A nanobody against RelE, trial by trial

The target is the mRNA interferase RelE from Pseudomonadota: MTIYSLDIPEVVRDELYALDYSVAERFVKKLRKILHNPHVPKNKLRGLPNCYKIKLRDDGIRGVYQVHDQEITVLLIAVCKRDKSAVYETAKDRL

The starting nanobody, numbered sequentially along its chain, is: QVQLVESGGGLVQPGRSLRLSCAASGYEFEILYLAWYRQAPGKQRELVASIRASGSTDYADSVKGRFTISRDNGKNTVYLQMNSLKPEDTAVYYCNVLLSEYWGQGTQVTVSS

Computed backbone of the complex, before any changes:
Amino acid sequence: MTIYSLDIPEVVRDELYALDYSVAERFVKKLRKILHNPHVPKNKLRGLPNCYKIKLRDDGIRGVYQVHDQEITVLLIAVCKRDKSAVYETAKDRL
Amino acid sequence: QVQLVESGGGLVQPGRSLRLSCAASGYEFEILYLAWYRQAPGKQRELVASIRASGSTDYADSVKGRFTISRDNGKNTVYLQMNSLKPEDTAVYYCNVLLSEYWGQGTQVTVSS
Repeated sequence: MTIYSLDIPEVVRDELYALDYSVAERFVKKLRKILHNPHVPKNKLRGLPNCYKIKLRDDGIRGVYQVHDQEITVLLIAVCKRDKSAVYETAKDRL
Repeated sequence: QVQLVESGGGLVQPGRSLRLSCAASGYEFEILYLAWYRQAPGKQRELVASIRASGSTDYADSVKGRFTISRDNGKNTVYLQMNSLKPEDTAVYYCNVLLSEYWGQGTQVTVSS
């Protein structure tokens, strides 16, 4: 079983660092579990190639990641606290 | 690849102070989001204090006004100044970095009369 590497660009790292430490930690822990099986069909986003949503429902945190199978890498595209529409528009702009 | 080494713990009487240090190696220290945790026997590890790369800090309610987290980017070190210690502060204290999966051995703090 192959565990995907996680790539967090500087702009997304800044978004994570804007969160409280415990909230950001829960998000990263969930994301690291996803690295074991990052293709999650129910979370696949229409119109964004190989992109999936991730959320912390209790904390109101939403994210988008992209799976790069040839590089065995998950690229974190956006993290946002609040409106899910905002995180999807941000992801479109970064792709 | 990252190493975090906690130190400065000890046995102290209630009301006294301790200063914990956490030396980091293998990192670009100045960009790290750092935290102190503690774990008492039989309890879950709990967040005590955190400090962003910007220097902005947050504290657990149980330690506000008594504990101060700080960082010295020149020494790649984060500190926890613990004043007015109580028996309830007895725990192993750990530092950690937000994106790291590694935990050090921690440093024991025991507050007892």

Every structure and every effect on binding described here is computed, and none is measured.

Trial 1. We begin with p.Leu34Met and p.Leu98Thr, which come out far behind in the prediction. In the starting design, Leu98 of CDR3 lies against the target's Tyr17, Tyr21, Ala24 and Glu25, and its backbone hydrogen-bonds to Tyr21. Leu34 in CDR1 only grazes Tyr21. The variant has no reliable modelled position on the target. A shorter, more polar threonine plausibly covers this helical surface less well, though the two changes are not separated.

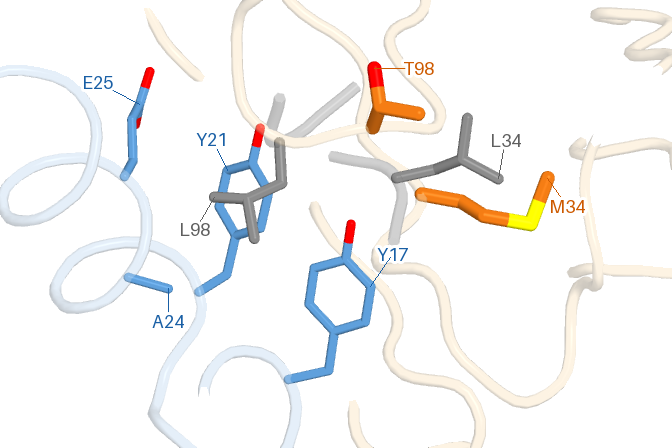
The changes p.Leu98Thr and p.Leu34Met, with old side chains in gray, new ones in orange and the target's Tyr17, Tyr21, Ala24 and Glu25 in blue. Throughout, dashed lines are the polar contacts of just the one model drawn; the description keeps to bonds found in a majority of the models.

Trial 2. With p.Ile31Arg and p.Asp58Gly, the modelled interaction gets stronger. Ile31 in CDR1 hardly reaches the target's Arg13 and Tyr17, whereas arginine forms salt bridges with Glu10 and Asp14, despite sitting near the like-charged Arg13. The binder's Glu28 also gains a salt bridge with Arg13. In CDR2, glycine removes a negative charge close to the target's Asp20 and makes no lasting contact itself. Both changes make electrostatic sense, and both enter the running best.

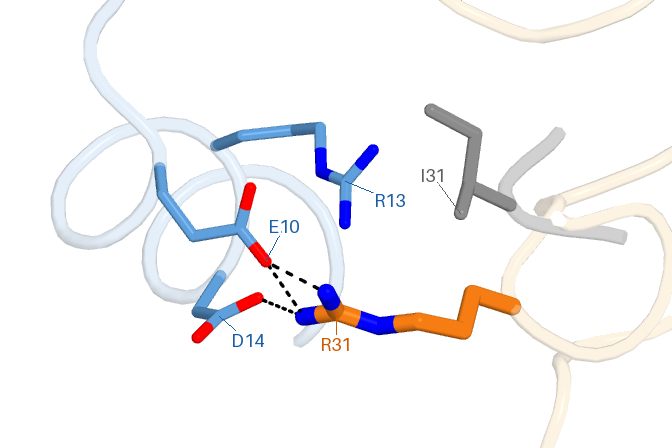
The change p.Ile31Arg beside the target's Glu10, Arg13 and Asp14.

Trial 3. The pair p.Leu32Ile and p.Arg52Pro is predicted to be neutral. Isoleucine at CDR1 position 32 brushes the target's Tyr17, just as leucine does. In CDR2, proline gives up Arg52's salt bridge with Asp20 and its hydrogen bonds to the backbone of Tyr17, Ala18 and Leu19. The binder's framework Tyr37 gains a hydrogen bond to the target's Tyr21, which may compensate, or Arg52 may contribute less than its contacts suggest. Neither change is kept.

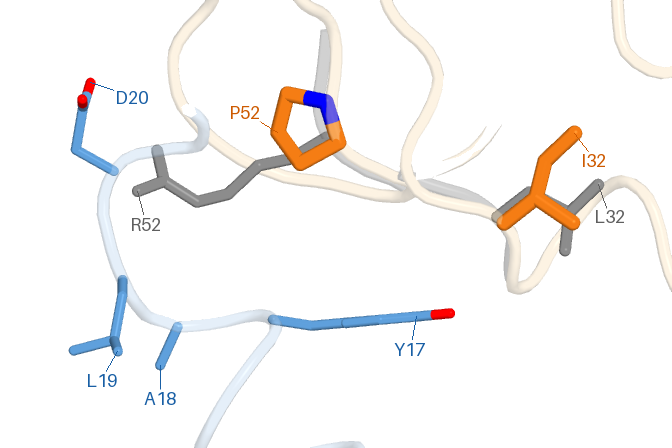
The changes p.Arg52Pro and p.Leu32Ile, with target residues Tyr17, Ala18, Leu19 and Asp20.

Trial 4. Next come p.Tyr33Phe and p.Leu98Tyr, and the result is far inferior by the score. In the running best, Tyr33 of CDR1 rests on the target's Tyr17 and Tyr21 and hydrogen-bonds to the backbone of Leu19 and Tyr21. Phenylalanine lacks its hydroxyl, while tyrosine at 98 brings a large ring to a site occupied by leucine. No dependable complex emerges, and either change could be responsible.

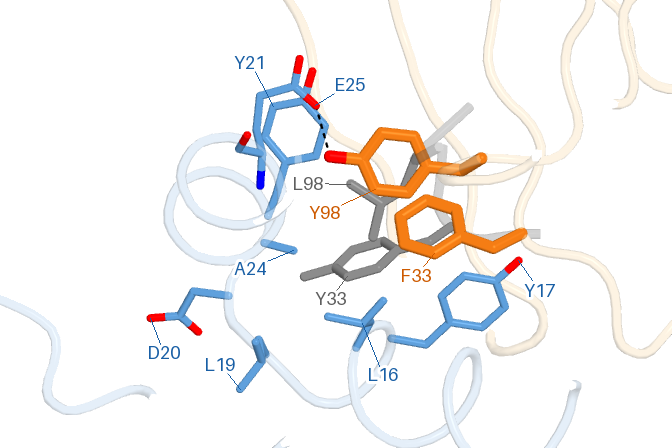
The changes p.Leu98Tyr and p.Tyr33Phe, with target residues including Tyr17, Leu19, Tyr21 and Glu25.

Trial 5. Together, p.Ala35Val and p.Ser50Met are expected to reduce affinity sharply. Ala35 in CDR1 and Ser50 in CDR2 are both small, and both touch the target's Tyr21. Enlarging them leaves the nanobody without a credible docking position. One reading is that their small size makes room for the tyrosine ring, and that the larger side chains take that room away.

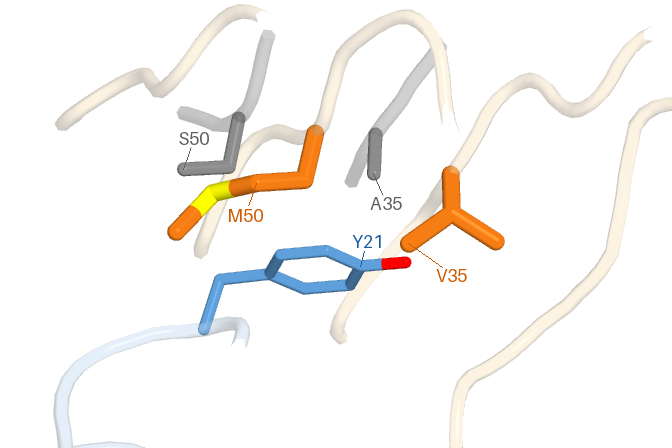
The changes p.Ser50Met and p.Ala35Val around the target's Tyr21.

Trial 6. A design with p.Ser50Arg and p.Leu98Val falls well behind in the prediction. Both original residues contact the target's Tyr21. Arginine puts a long, charged side chain in place of a small one, and valine shortens the hydrophobic reach of position 98. The placement becomes uncertain, so crowding and lost packing are both only possible explanations.

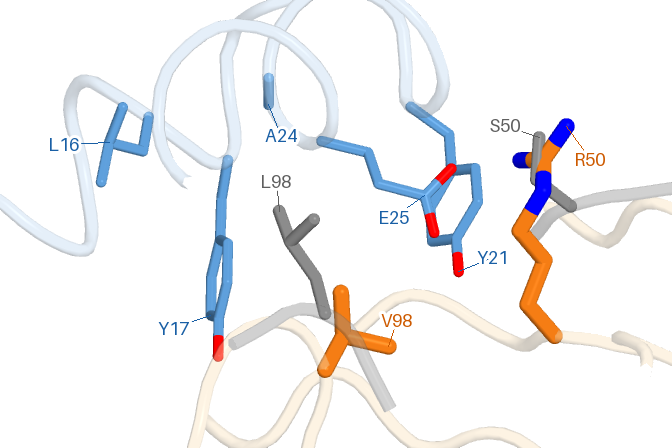
The changes p.Leu98Val and p.Ser50Arg, with target residues including Tyr17, Tyr21, Ala24 and Glu25.

Trial 7. The combination of p.Tyr33Phe and p.Leu99Phe is predicted to be deleterious. Leu99 in CDR3 sits against the target's Ile8, Tyr17 and Val28, with a backbone hydrogen bond to Arg32. Phenylalanine suits that patch in polarity, but is bigger and more rigid. Position 33 again loses its hydroxyl, and with no trustworthy model of the complex we cannot divide the blame.

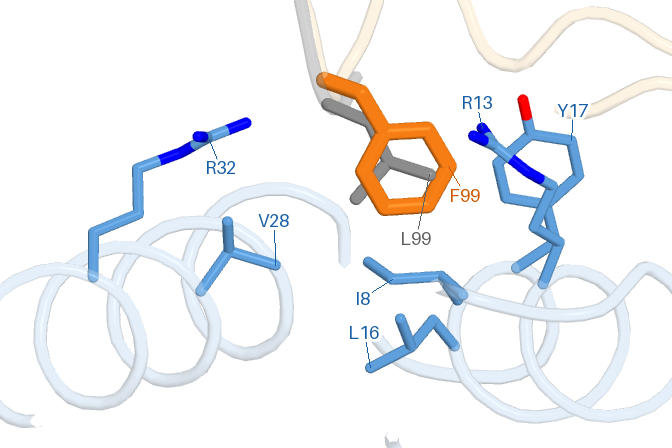
The change p.Leu99Phe, with target residues including Ile8, Tyr17, Val28 and Arg32.

Trial 8. With p.Leu32Tyr and p.Leu98Pro, the modelled interaction gets much weaker. Leu32 has only a glancing contact with the target's Tyr17, while Leu98 contributes both packing and a backbone hydrogen bond to Tyr21. Proline has less reach, lacks an amide hydrogen and constrains the loop. That could explain why no clear binding mode is found, although the new tyrosine may also interfere.

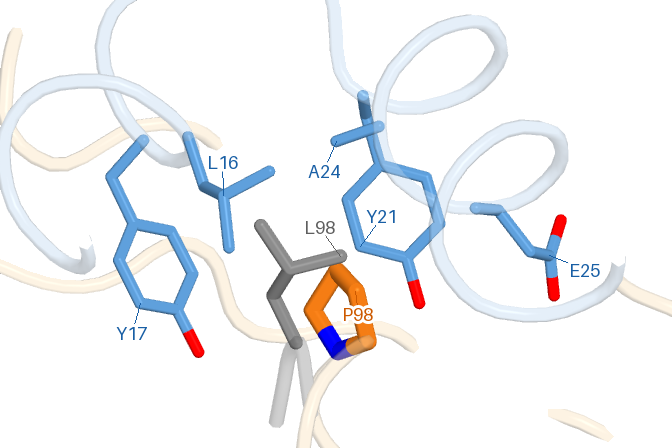
The change p.Leu98Pro, with target residues including Tyr17, Tyr21, Ala24 and Glu25.

Trial 9. Now take p.Tyr33Val and p.Leu98Ile, a pair that proves far inferior by the score. Both original side chains lie on the target's Tyr17 and Tyr21. The replacements are hydrophobic but branch close to the backbone, and valine also gives up the ring and hydroxyl. The prediction settles on no convincing arrangement, which suggests that hydrophobicity alone is insufficient here.

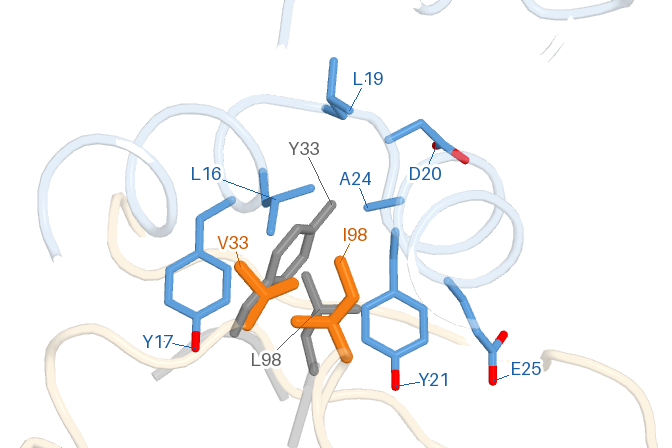
The changes p.Leu98Ile and p.Tyr33Val, with target residues including Tyr17, Leu19, Tyr21 and Ala24.

Trial 10. A large drop in affinity is expected from p.Tyr33Phe with p.Arg52Tyr. Both original residues hydrogen-bond to the target's backbone around Leu19, and Arg52 also pairs with Asp20. The variant cannot be placed with confidence. Since Arg52 was replaced without net cost in trial 3, suspicion falls on the phenylalanine or on the bulk of the new tyrosine.

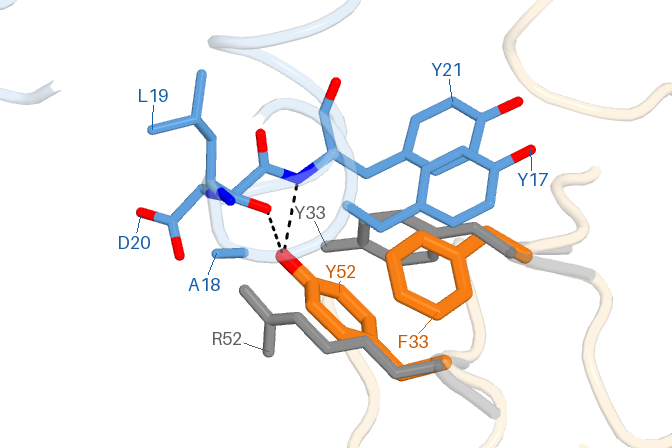
The changes p.Arg52Tyr and p.Tyr33Phe beside the target's Tyr17, Ala18, Leu19, Asp20 and Tyr21.

Trial 11. The changes p.Arg31Tyr and p.Leu98Met are predicted to be strongly deleterious. Tyrosine removes the positive charge that pairs with the target's Glu10 and Asp14. Methionine exchanges the branched leucine on Tyr17 and Tyr21 for a more flexible chain. Two separate contact sites are thus altered at once, and no reliable complex is left to tell us which matters more.

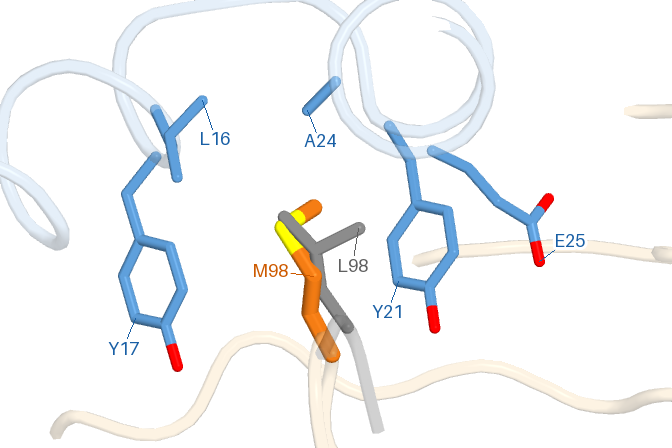
The change p.Leu98Met, with target residues including Tyr17, Tyr21, Ala24 and Glu25.

Trial 12. Pairing p.Tyr33Lys with p.Leu98Val puts the design far behind in the prediction. Lysine brings a charge where an aromatic ring meets the target's Tyr17 and Tyr21, and valine offers those same tyrosines less surface than leucine. The docking is again unresolved. Poorer coverage of the two rings is a reasonable inference.

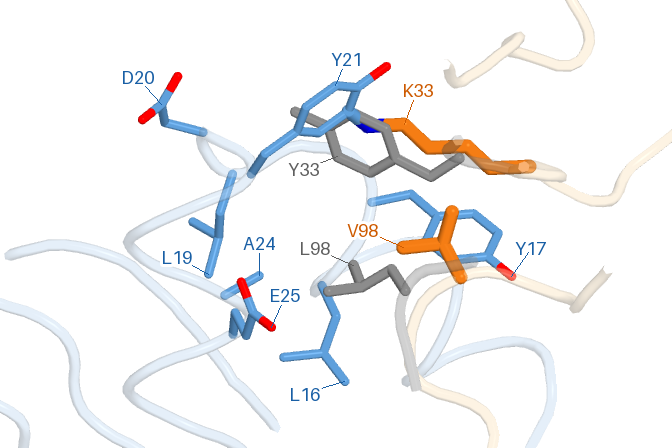
The changes p.Leu98Val and p.Tyr33Lys, with target residues including Tyr17, Leu19, Tyr21 and Glu25.

Trial 13. For p.Glu28Asp with p.Tyr33Arg, the modelled interaction is much weaker. Glu28 in CDR1 forms a salt bridge with the target's Arg13, and aspartate keeps the charge with less reach. Arginine at 33 is the more drastic change, and its charge may be hard to accommodate against Tyr17 and Tyr21. Without a well-defined complex, that remains conjecture.

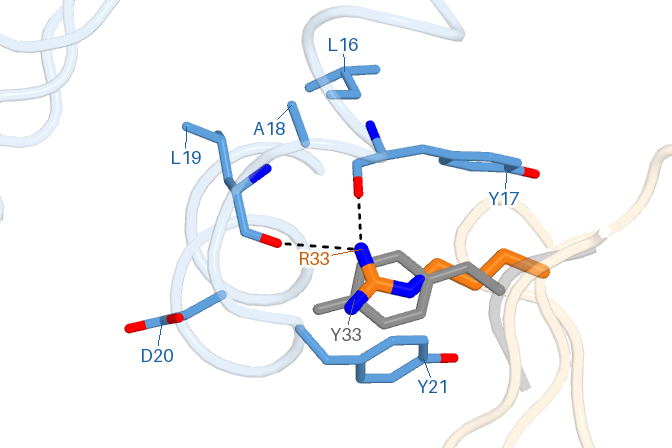
The change p.Tyr33Arg, with target residues including Tyr17, Leu19, Asp20 and Tyr21.

Trial 14. Two neighbouring changes, p.Tyr33Pro and p.Leu34Phe, come out ahead in the prediction. Proline keeps the packing on the target's Tyr17 and Tyr21 without the old hydrogen bonds, and Phe34, like leucine, scarcely touches Tyr21. The binder's Leu32 now rests on Tyr17, and its Tyr37 trades packing on Tyr21 for a hydrogen bond. The binder's Glu28 loses its salt bridge with the target's Arg13, while Arg31 is no longer close to that like charge. Perhaps the pair reshapes CDR1 to fit the tyrosines better. Both changes join the running best.

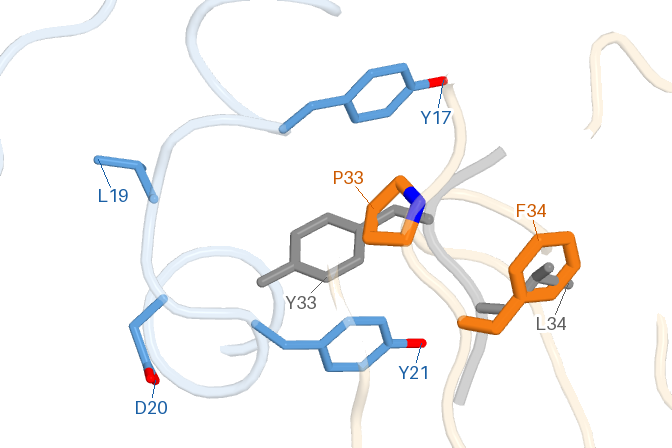
The changes p.Tyr33Pro and p.Leu34Phe, with the target's Tyr17, Leu19, Asp20 and Tyr21.

Trial 15. Against this new running best, p.Pro33Gln with p.Glu101Leu is expected to reduce affinity greatly. Glutamine still contacts both target tyrosines and adds a hydrogen bond to the Tyr17 backbone, but the binder's Leu32 loses its packing there. In CDR3, leucine at 101 still touches the target's Arg32 but cannot form glutamate's salt bridge. The binder's Arg52 exchanges its hydrogen bond to Leu19 for a salt bridge with Asp20. The gains evidently do not cover the losses.

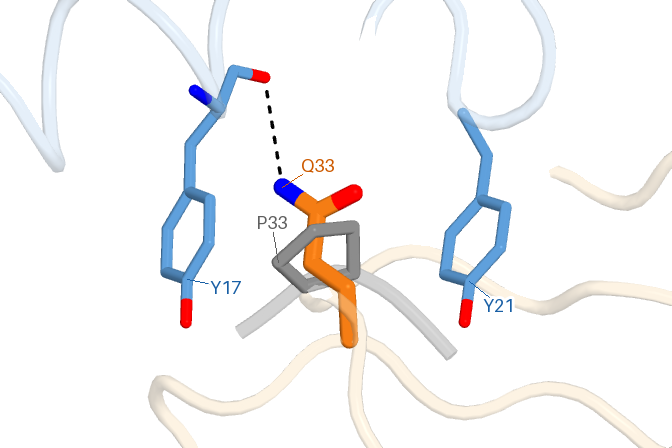
The change p.Pro33Gln beside the target's Tyr17 and Tyr21.

Trial 16. We try p.Pro33Gln with p.Phe34Met, and the design is far inferior by the score. Methionine, like phenylalanine, only skims the target's Tyr21. Glutamine again bonds to the Tyr17 backbone, the binder's Arg52 again pairs with Asp20, and its Leu32 again loses packing on Tyr17. Glu101 is intact this time, which points toward the shared loss of proline, though Phe34 may matter too.

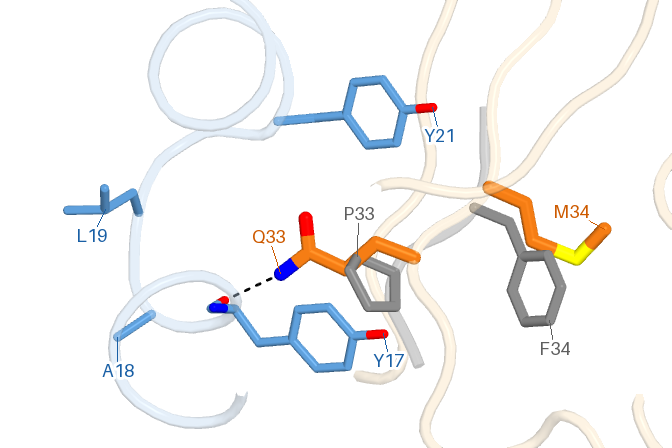
The changes p.Pro33Gln and p.Phe34Met, with the target's Tyr17, Ala18, Leu19 and Tyr21.

Trial 17. The pair p.Arg52Lys and p.Val97Gly is predicted to be beneficial. Arg52 touches the target's Leu19 and hydrogen-bonds to its backbone, whereas lysine bonds to the backbone of both Ala18 and Leu19. Its amino group may suit the carbonyls at this helix end. Glycine at CDR3 position 97, like valine, has little contact with Tyr21, and the neighbouring Leu98 loses its backbone hydrogen bond to that residue. The contacts only partly explain the gain, and both changes are carried forward.

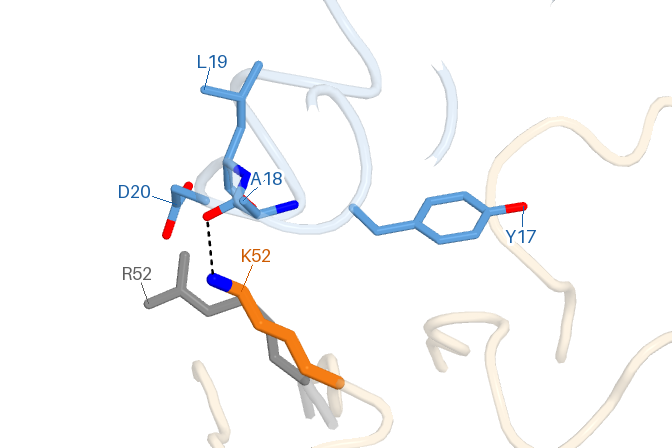
The change p.Arg52Lys beside the target's Tyr17, Ala18, Leu19 and Asp20.

Trial 18. With p.Pro33Gln and p.Gly58Asp, the modelled interaction weakens greatly. Glutamine keeps contact with both target tyrosines and bonds to the Tyr17 backbone, the binder's Leu98 regains its hydrogen bond to Tyr21, and neither residue at 58 holds a stable contact. These contacts do not explain the loss. Glutamine has now fared badly with three different partners, which suggests that proline's rigidity is worth more than an added hydrogen bond.

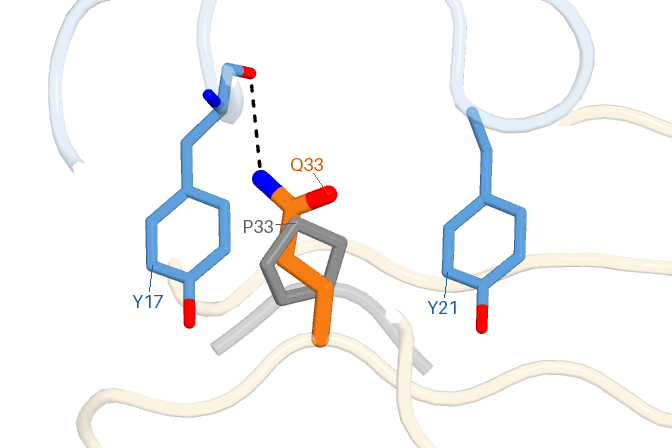
The change p.Pro33Gln, with the target's Tyr17 and Tyr21.

Trial 19. The design carrying p.Leu32Pro and p.Leu99Phe comes out far behind in the prediction. Proline at 32 still lies on the target's Tyr17. Phe99 keeps leucine's contacts with Ile8, Tyr17, Val28 and Arg32, and also reaches Arg13 and Leu16. So lost contacts are not the explanation. The larger ring might fit awkwardly, or consecutive prolines might strain CDR1.

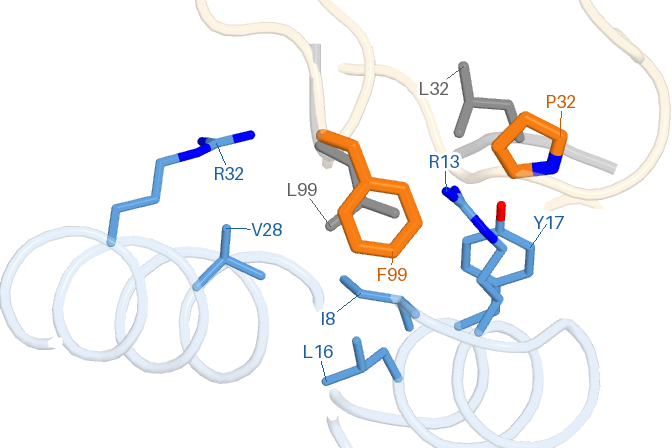
The changes p.Leu99Phe and p.Leu32Pro, with the target's Ile8, Arg13, Leu16, Tyr17, Val28 and Arg32.

The best design overall comes from trial 17 and carries p.Ile31Arg, p.Tyr33Pro, p.Leu34Phe, p.Arg52Lys, p.Asp58Gly and p.Val97Gly. It is far ahead of the start in the prediction, and its modelled interface is moderately confident.

Its sequence is: QVQLVESGGGLVQPGRSLRLSCAASGYEFERLPFAWYRQAPGKQRELVASIKASGSTGYADSVKGRFTISRDNGKNTVYLQMNSLKPEDTAVYYCNGLLSEYWGQGTQVTVSS

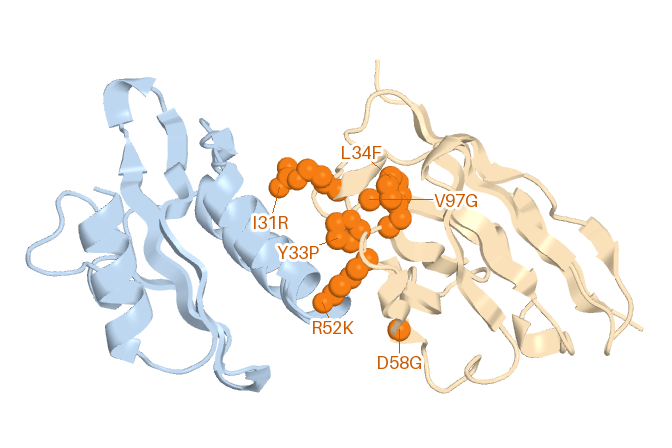
The whole final complex, with the target in pale blue, the binder in pale orange and the side chains that differ from the start as orange spheres.

So what does RelE want from a binder? The predictions favor close coverage of its Tyr17 and Tyr21, with the binder's Pro33 and Leu98 touching both and Leu32 lying on Tyr17. Around Tyr21 they favor small residues at binder positions 35 and 50, alongside the framework's Leu47 and Tyr37, the latter hydrogen-bonding to Tyr21 and Glu25. The binder's Leu99 extends the hydrophobic contact to the target's Ile8 and Val28.

Around this core, the predictions favor complementary polar groups: the binder's Arg31 for the target's Glu10 and Asp14, Lys52 for the backbone of Ala18 and Leu19, and Glu101 for Arg32. Phe34, Gly58 and Gly97 make little or no contact, but each arrives in a pair that comes out ahead.

They argue against replacing the binder's Leu98, enlarging positions 35 and 50, putting phenylalanine at 99, putting glutamine or a positive charge at 33, and probably placing an acid near the target's Asp20. Every trial makes two changes, so these preferences are inferred from patterns. Across them, the fit around the two tyrosines appears to matter more than adding hydrogen bonds.